A tryptophan, the only one in the binding site, sits on a helix of the target, the FAD assembly factor SdhE from Rhodobacterales.

The target sequence is: MTDVEINTLKRLRLRSWRRGMKEMDLILGSYADAHLADLDAGTIELYEEMLTENDQELYRWVSGQAAPPPRFAPLVSEITAHMSDGLNKSRSS

The starting design is a 94-residue minibinder: DDEEEAEELRRRFRRLRRIMFHALRLLFAIRKAINELKDAGEISPEEAEALLSSAHRHFRSFMEYASRYWDALAALLEDADGDDDAFDDLYFLN

Backbone model:
Amino acid sequence: MTDVEINTLKRLRLRSWRRGMKEMDLILGSYADAHLADLDAGTIELYEEMLTENDQELYRWVSGQAAPPPRFAPLVSEITAHMSDGLNKSRSS
Amino acid sequence: DDEEEAEELRRRFRRLRRIMFHALRLLFAIRKAINELKDAGEISPEEAEALLSSAHRHFRSFMEYASRYWDALAALLEDADGDDDAFDDLYFLN
Repeated sequence: MTDVEINTLKRLRLRSWRRGMKEMDLILGSYADAHLADLDAGTIELYEEMLTENDQELYRWVSGQAAPPPRFAPLVSEITAHMSDGLNKSRSS
Repeated sequence: DDEEEAEELRRRFRRLRRIMFHALRLLFAIRKAINELKDAGEISPEEAEALLSSAHRHFRSFMEYASRYWDALAALLEDADGDDDAFDDLYFLN
């Protein structure tokens, strides 16, 4: 991984954790910590574009209260799954 | 002493963050479950919307309370450590 790529990931992680809503801090920040380094370059560009959106809109999209723009839909779905999976589904004992 | 106090504040801050994060994940799991019941036809769209609205309202009330405590802890940590907002990144990594 080049120095440019490392700096880009660090910058995007900071922007993910520094939102105007605590909910969005936690949602995007935790997603970035867990997944950002695994995204391909095209998805990184899309993620950066999505970070420019208004936090109330982002929350409505990831919480399922409104449909995201189609270009963001796969990414929003990944973020929603990140938040909802692992806590309740692992309780099948 | 001041170093022990700062460490205790950092522990409380990380614990609060973890609690808020898990509460938010629980909200998302509940929303997924409600939508699955709706999609299966086991509850009406109207029932699903009422449950979702109620879950979001109660979660928002919790977050308003938790955010005030969060802000108070963050301010105490800045005073104790003498550093700027760079702490935010470190606390989210742990």

Every structure here is modelled, and every verdict on binding is a prediction from the model's interface score, not a measurement. Each mutant alters the binder and is compared with the working design, the best so far.

What does Phe28→Leu do in the binder's first helix? Predicted affinity falls. The ring reaches target Ile27, Val62, Ser63, Thr80, Met83 and Ser84, whereas leucine keeps only Ser63 and Met83, probably leaving this broad patch underfilled.

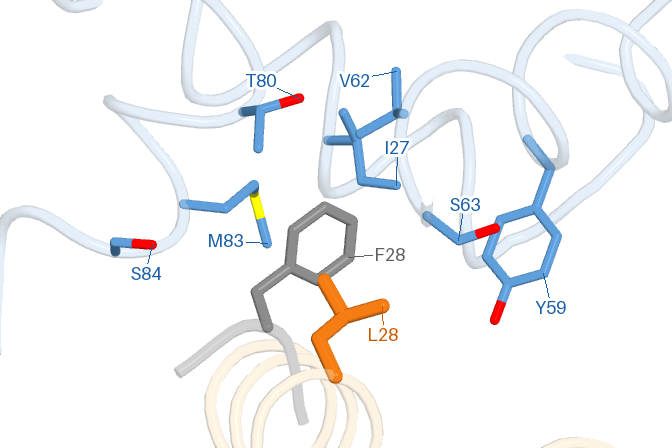
Phe28→Leu, with the old side chain gray, the new one orange, and target residues including Ile27, Val62 and Met83 blue. Dashes in these pictures mark polar contacts in a single prediction; some don't hold up in repeat predictions, and the text doesn't count them.

How do His58→Glu, Met63→Phe and Leu90→Phe fare together? The mutant ranks better and becomes the working design. On the second helix, Phe63 keeps methionine's contacts with target Lys22 and Glu23 and adds Leu26. Binder positions 58 and 90 have no lasting contact before or after, so extra nonpolar packing is the likeliest cause, though it is not isolated.

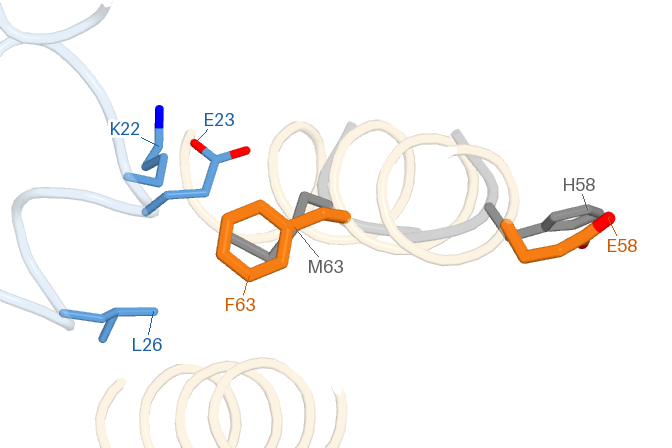
Met63→Phe and His58→Glu, with target Lys22, Glu23 and Leu26.

What follows from Arg25→Lys, Arg60→Gln and Phe63→Met? This mutant ranks lower. Lys25 still touches target Met83 but loses arginine's hydrogen bonds to the backbone of His82 and Met83, while Met63 gives up target Leu26. Either loss could matter; binder position 60 has no steady partner in either form.

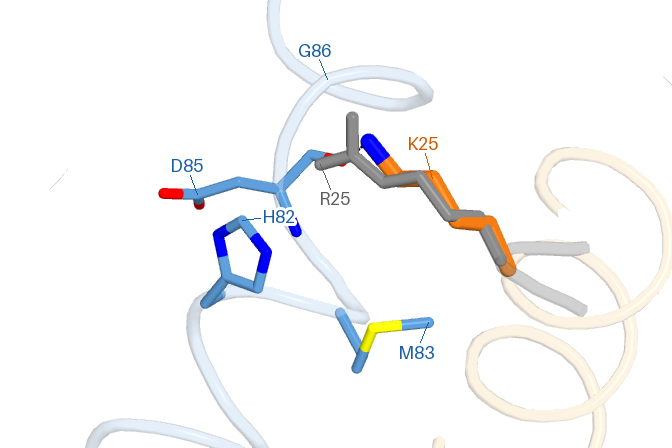
Arg25→Lys, with target His82, Met83, Asp85 and Gly86.

What about Phe21→Asn, Leu24→Gly, Ala29→Gly and Phe59→Glu? Predicted affinity falls sharply, and the binder cannot be placed reliably. Phe21 had covered target Leu26, Ser30 and Met83, and Leu24 had rested against target Glu23, Leu26 and Ile27. Ala29 and Phe59 only grazed the target, so stripping the first two of their nonpolar bulk is the more plausible cause.

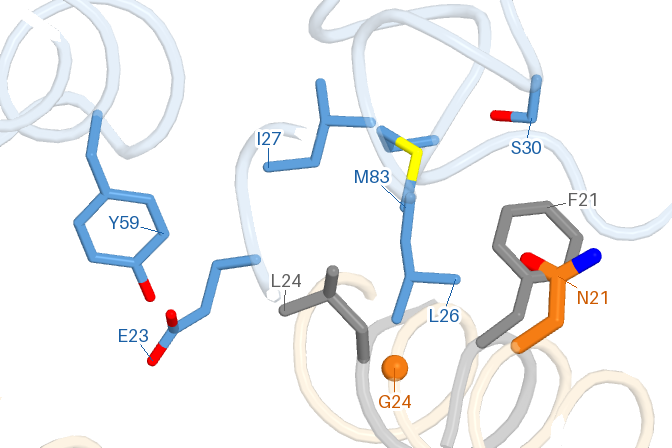
Phe21→Asn and Leu24→Gly laid onto the earlier pose, with target Leu26, Ile27, Ser30 and Met83.

How does Phe63→Asn do alone? It is inferior by the score. Asparagine forms a hydrogen bond to target Glu23 but loses Lys22 and Leu26, and the polar bond apparently does not repay the lost packing.

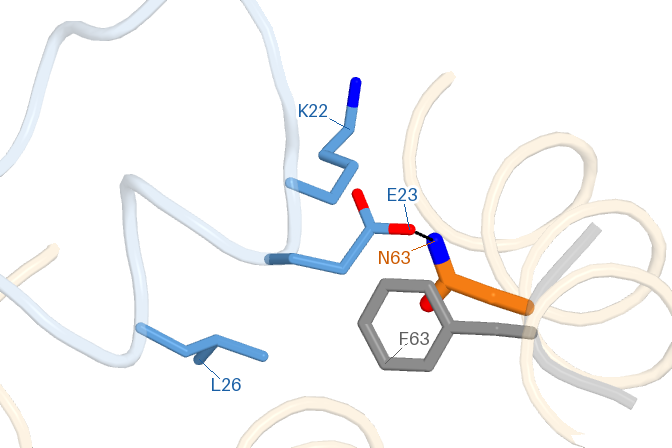
Phe63→Asn, with target Lys22, Glu23 and Leu26.

Where do Arg25→Lys, Leu27→Val, His56→Phe and Phe63→Val leave the design? It ranks about the same, and none is kept. Val63 loses target Leu26, and Val27 loses a faint contact with target Tyr59. Phe56, however, extends from that tyrosine to target Ser63 and Gln65, while Lys25 trades arginine's backbone bonds for one to target Asp85 and reaches Leu87. Gains and losses may cancel.

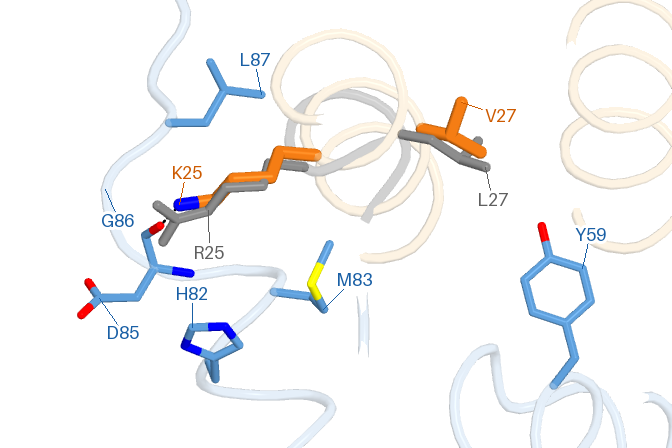
Arg25→Lys and Leu27→Val, with target Tyr59, Met83, Asp85 and Leu87.

What does Phe90→Tyr do? Predicted affinity holds level, and phenylalanine stays. Neither ring at this loop position touches the target steadily, so the added hydroxyl has no evident partner.

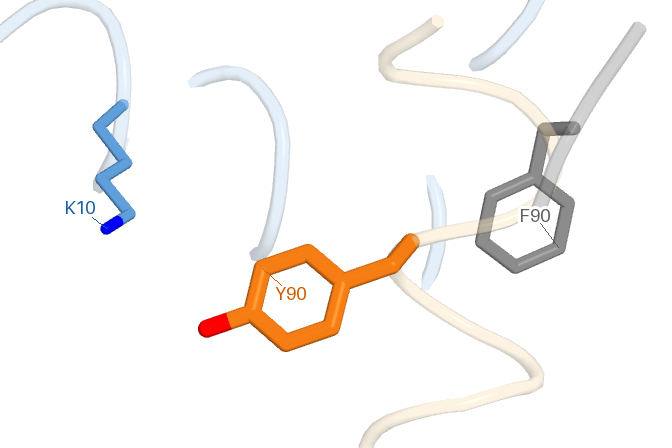
Phe90→Tyr, with the old binder laid onto the new pose and target Lys10 shown.

How do Phe21→His, Lys32→Ile, Phe63→Tyr and Phe90→Met fare? The mutant ranks far worse. His21 hydrogen-bonds to target Ser30 but abandons Leu26 and Met83, while contacts at the other three positions are unchanged. A polar ring on a greasy patch is the leading suspect, although the hydroxyl of Tyr63 could also carry a cost.

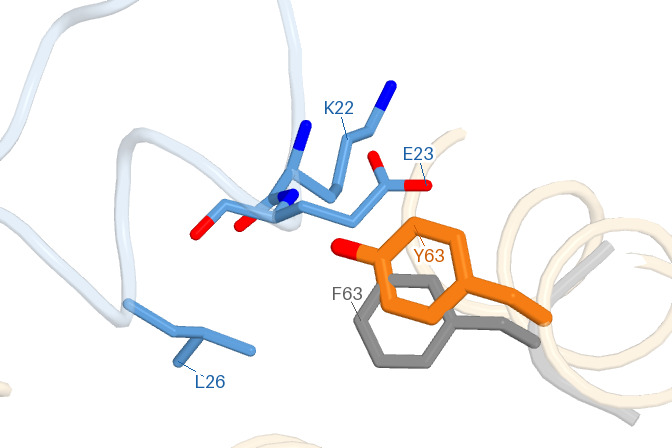
Phe63→Tyr, with target Lys22, Glu23 and Leu26.

What comes of Leu93→Val in the binder's tail? The ranking hardly moves, and leucine is retained. Valine lets go of target Ser30 and Asp33 while binder Tyr91 settles against target Trp17, suggesting that the tail can exchange contacts cheaply.

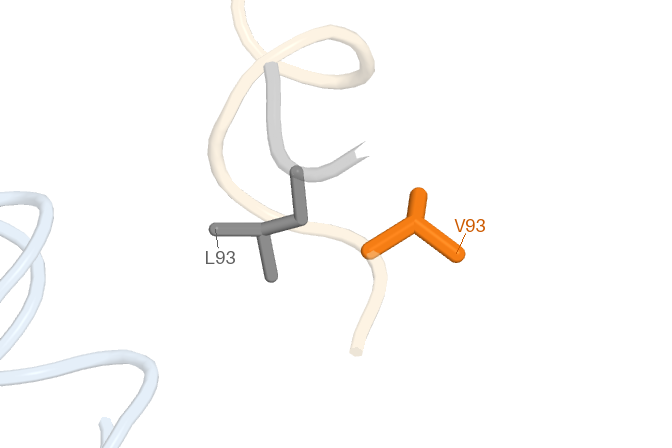
Leu93→Val, with the old binder laid onto the new pose and no target residue near enough to draw.

What happens with Arg17→Tyr, Phe21→Leu and Phe92→Pro? Predicted affinity falls steeply, and the binder shifts on the target. Tyr17 keeps target Trp17 and adds Leu26, and Pro92 finds target Asp33 where phenylalanine had no steady partner. Leu21, however, only brushes target Leu26 and Ser90, losing Ser30 and Met83. The shift may explain the fall, but no single substitution can be blamed.

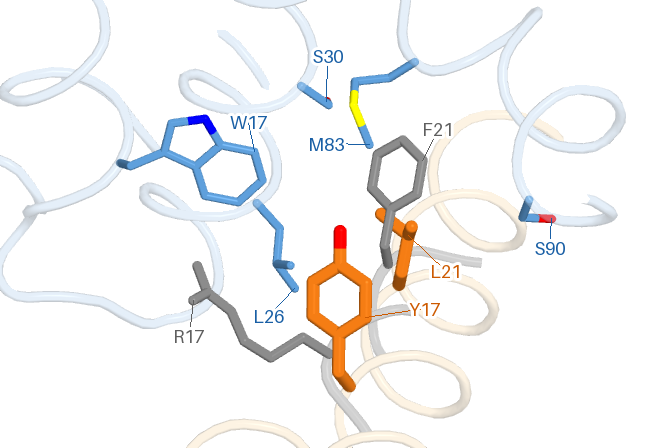
Phe21→Leu and Arg17→Tyr, with target Trp17, Leu26, Ser30 and Met83.

How do Arg25→Lys, Phe28→Leu, Arg60→Lys and Leu93→Ile compare with the working design? They roughly tie with it and are set aside. Leu28 again keeps only target Ser63 and Met83, Ile93 loses target Ser30 and Asp33, and binder position 60 remains unengaged. Lys25 reaches target Leu87 and the backbone of Asp85, which might compensate, but the contacts do not clearly explain the tie.

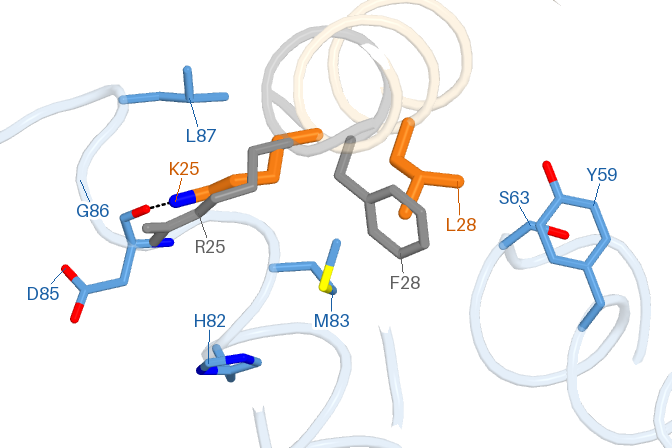
Phe28→Leu and Arg25→Lys, with target Ser63, Met83, Asp85 and Leu87.

What does Phe21→Leu do alone? Predicted affinity rises, and this becomes the working design. Leucine holds the same target residues as the ring, Leu26, Ser30 and Met83, while binder Arg25 gains a hydrogen bond to target His82 and contact with Leu87. The smaller nonpolar side chain may let the helix seat better. The earlier steep fall therefore seems to depend on the substitutions that accompanied it.

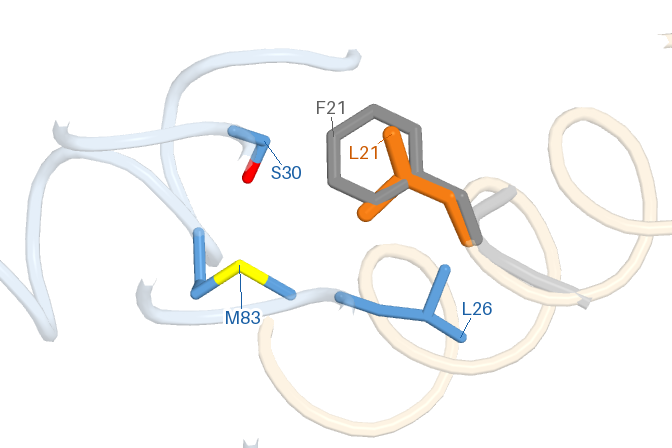
Phe21→Leu, with target Leu26, Ser30 and Met83.

What about Arg25→Lys, Leu27→Tyr, Phe87→Ser and Tyr91→Asn? The mutant is superior by the score, and all four are carried forward. Lys25 keeps target Met83 and Leu87 but loses the bonds to His82, and Tyr27 skims target Tyr59 as leucine did. The two loop substitutions drop faint contacts with target Arg18 and Trp17. Elsewhere, binder Arg17 gains target Leu26 and binder Arg31 gains target Gln65, which may help, but the altered positions offer no clear explanation.

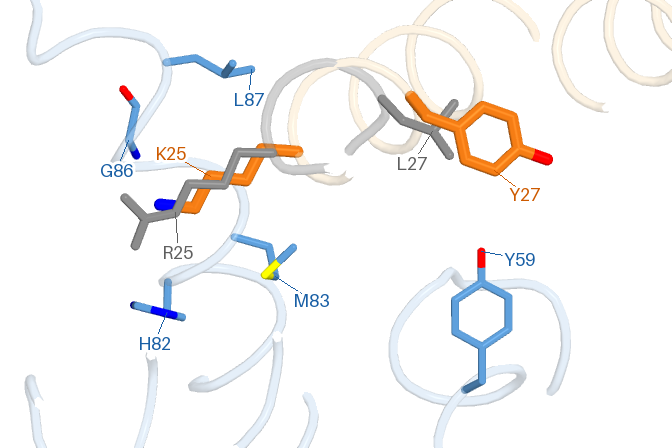
Arg25→Lys and Leu27→Tyr, with target Tyr59, His82, Met83 and Leu87.

How does Lys25→Phe fare? It ranks about level, so lysine stays. The ring adds target Gly86 to Met83 and Leu87, and binder His22 and Leu26 also reach target Leu87. Losses may offset this: binder Arg17, Leu21 and Phe28 part from target Leu26, Met83 and Tyr59, respectively.

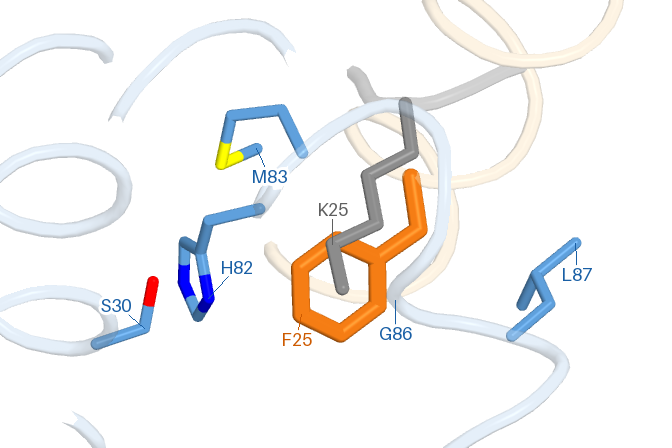
Lys25→Phe, with target Met83, Gly86 and Leu87.

What follows from Glu42→Arg, Phe59→His and Ser67→Gly? Predicted affinity is essentially unchanged, and the working design stands. His59 exchanges a glancing contact with target Tyr59 for a hydrogen bond to Glu23, while Gly67 nearly loses target Lys22, perhaps an even trade. Binder position 42 has no lasting contact either way.

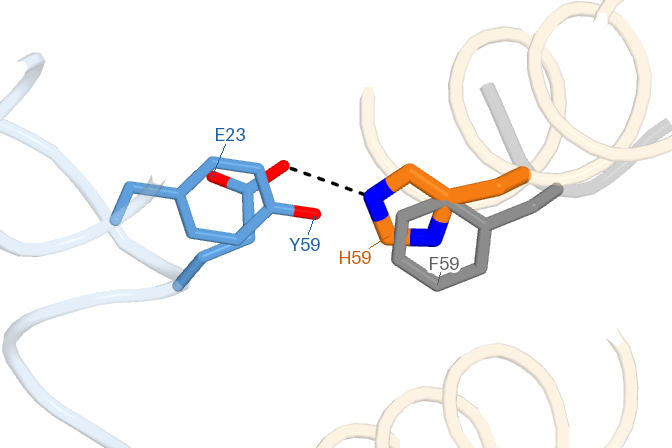
Phe59→His, with target Glu23 and Tyr59.

What does Leu24→Arg do? The mutant ranks far lower, with no trustworthy model of the complex. Leucine had nestled against target Glu23, Ile27 and Met83. Despite the nearby glutamate, a long, charged side chain probably cannot fit this largely nonpolar space.

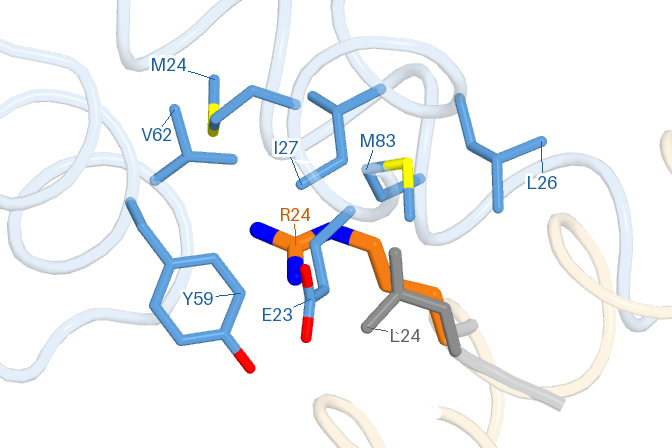
Leu24→Arg laid onto the earlier pose, with target Glu23, Ile27 and Met83.

How do Leu24→Asn, Phe63→Asn, Phe90→Glu and Phe92→Val fare? Predicted affinity falls a long way, and the binder's position becomes uncertain. Leu24 and Phe63 had covered the target patch around Glu23, Leu26 and Ile27, Phe90 had met target Lys10, and Phe92 target Trp17 and Arg18. The single mutants at 24 and 63 suggest that polarity there contributes, but the tail's share is unknown.

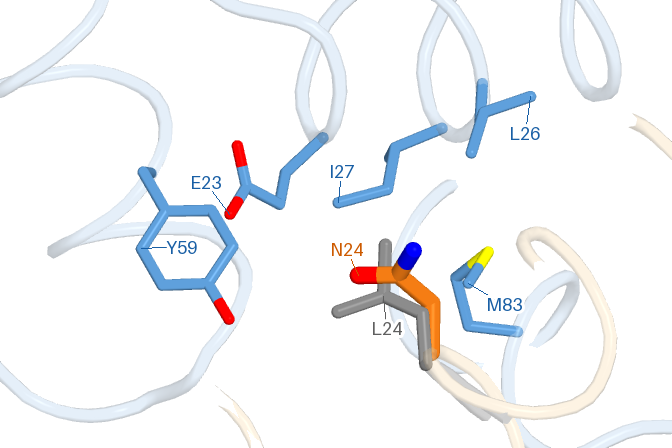
Leu24→Asn, with target Glu23, Leu26, Ile27 and Met83.

The best design overall carries Phe21→Leu, Arg25→Lys, Leu27→Tyr, His58→Glu, Met63→Phe, Phe87→Ser, Leu90→Phe and Tyr91→Asn. It ranks far better than the start, and its interface is predicted with confidence.

Its sequence is: DDEEEAEELRRRFRRLRRIMLHALKLYFAIRKAINELKDAGEISPEEAEALLSSAHREFRSFFEYASRYWDALAALLEDADGDDDASDDFNFLN

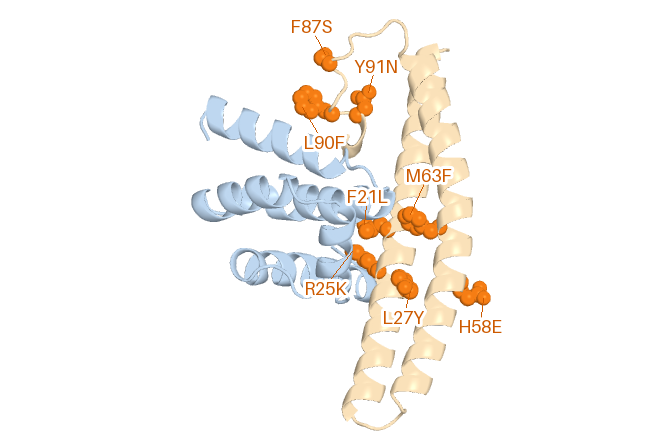
The final complex, with the target pale blue, the binder pale orange, and side chains that differ from the start as orange spheres.

Against this target, the predictions favor a nonpolar stripe on the binder's first helix, laid over target Leu26, Ile27 and Met83: leucine at 21, leucine at 24 and preferably phenylalanine at 28. On the second helix they favor Phe63 reaching target Leu26, in a model where binder Trp70 lies against target Lys22 and binder Asp71 forms a salt bridge with it. Binder position 25 appears to accept arginine, lysine or phenylalanine, and the tail tolerates conservative changes. The substitutions to avoid are those that put polar or charged side chains at 21, 24 or 63, even when they offer a new hydrogen bond.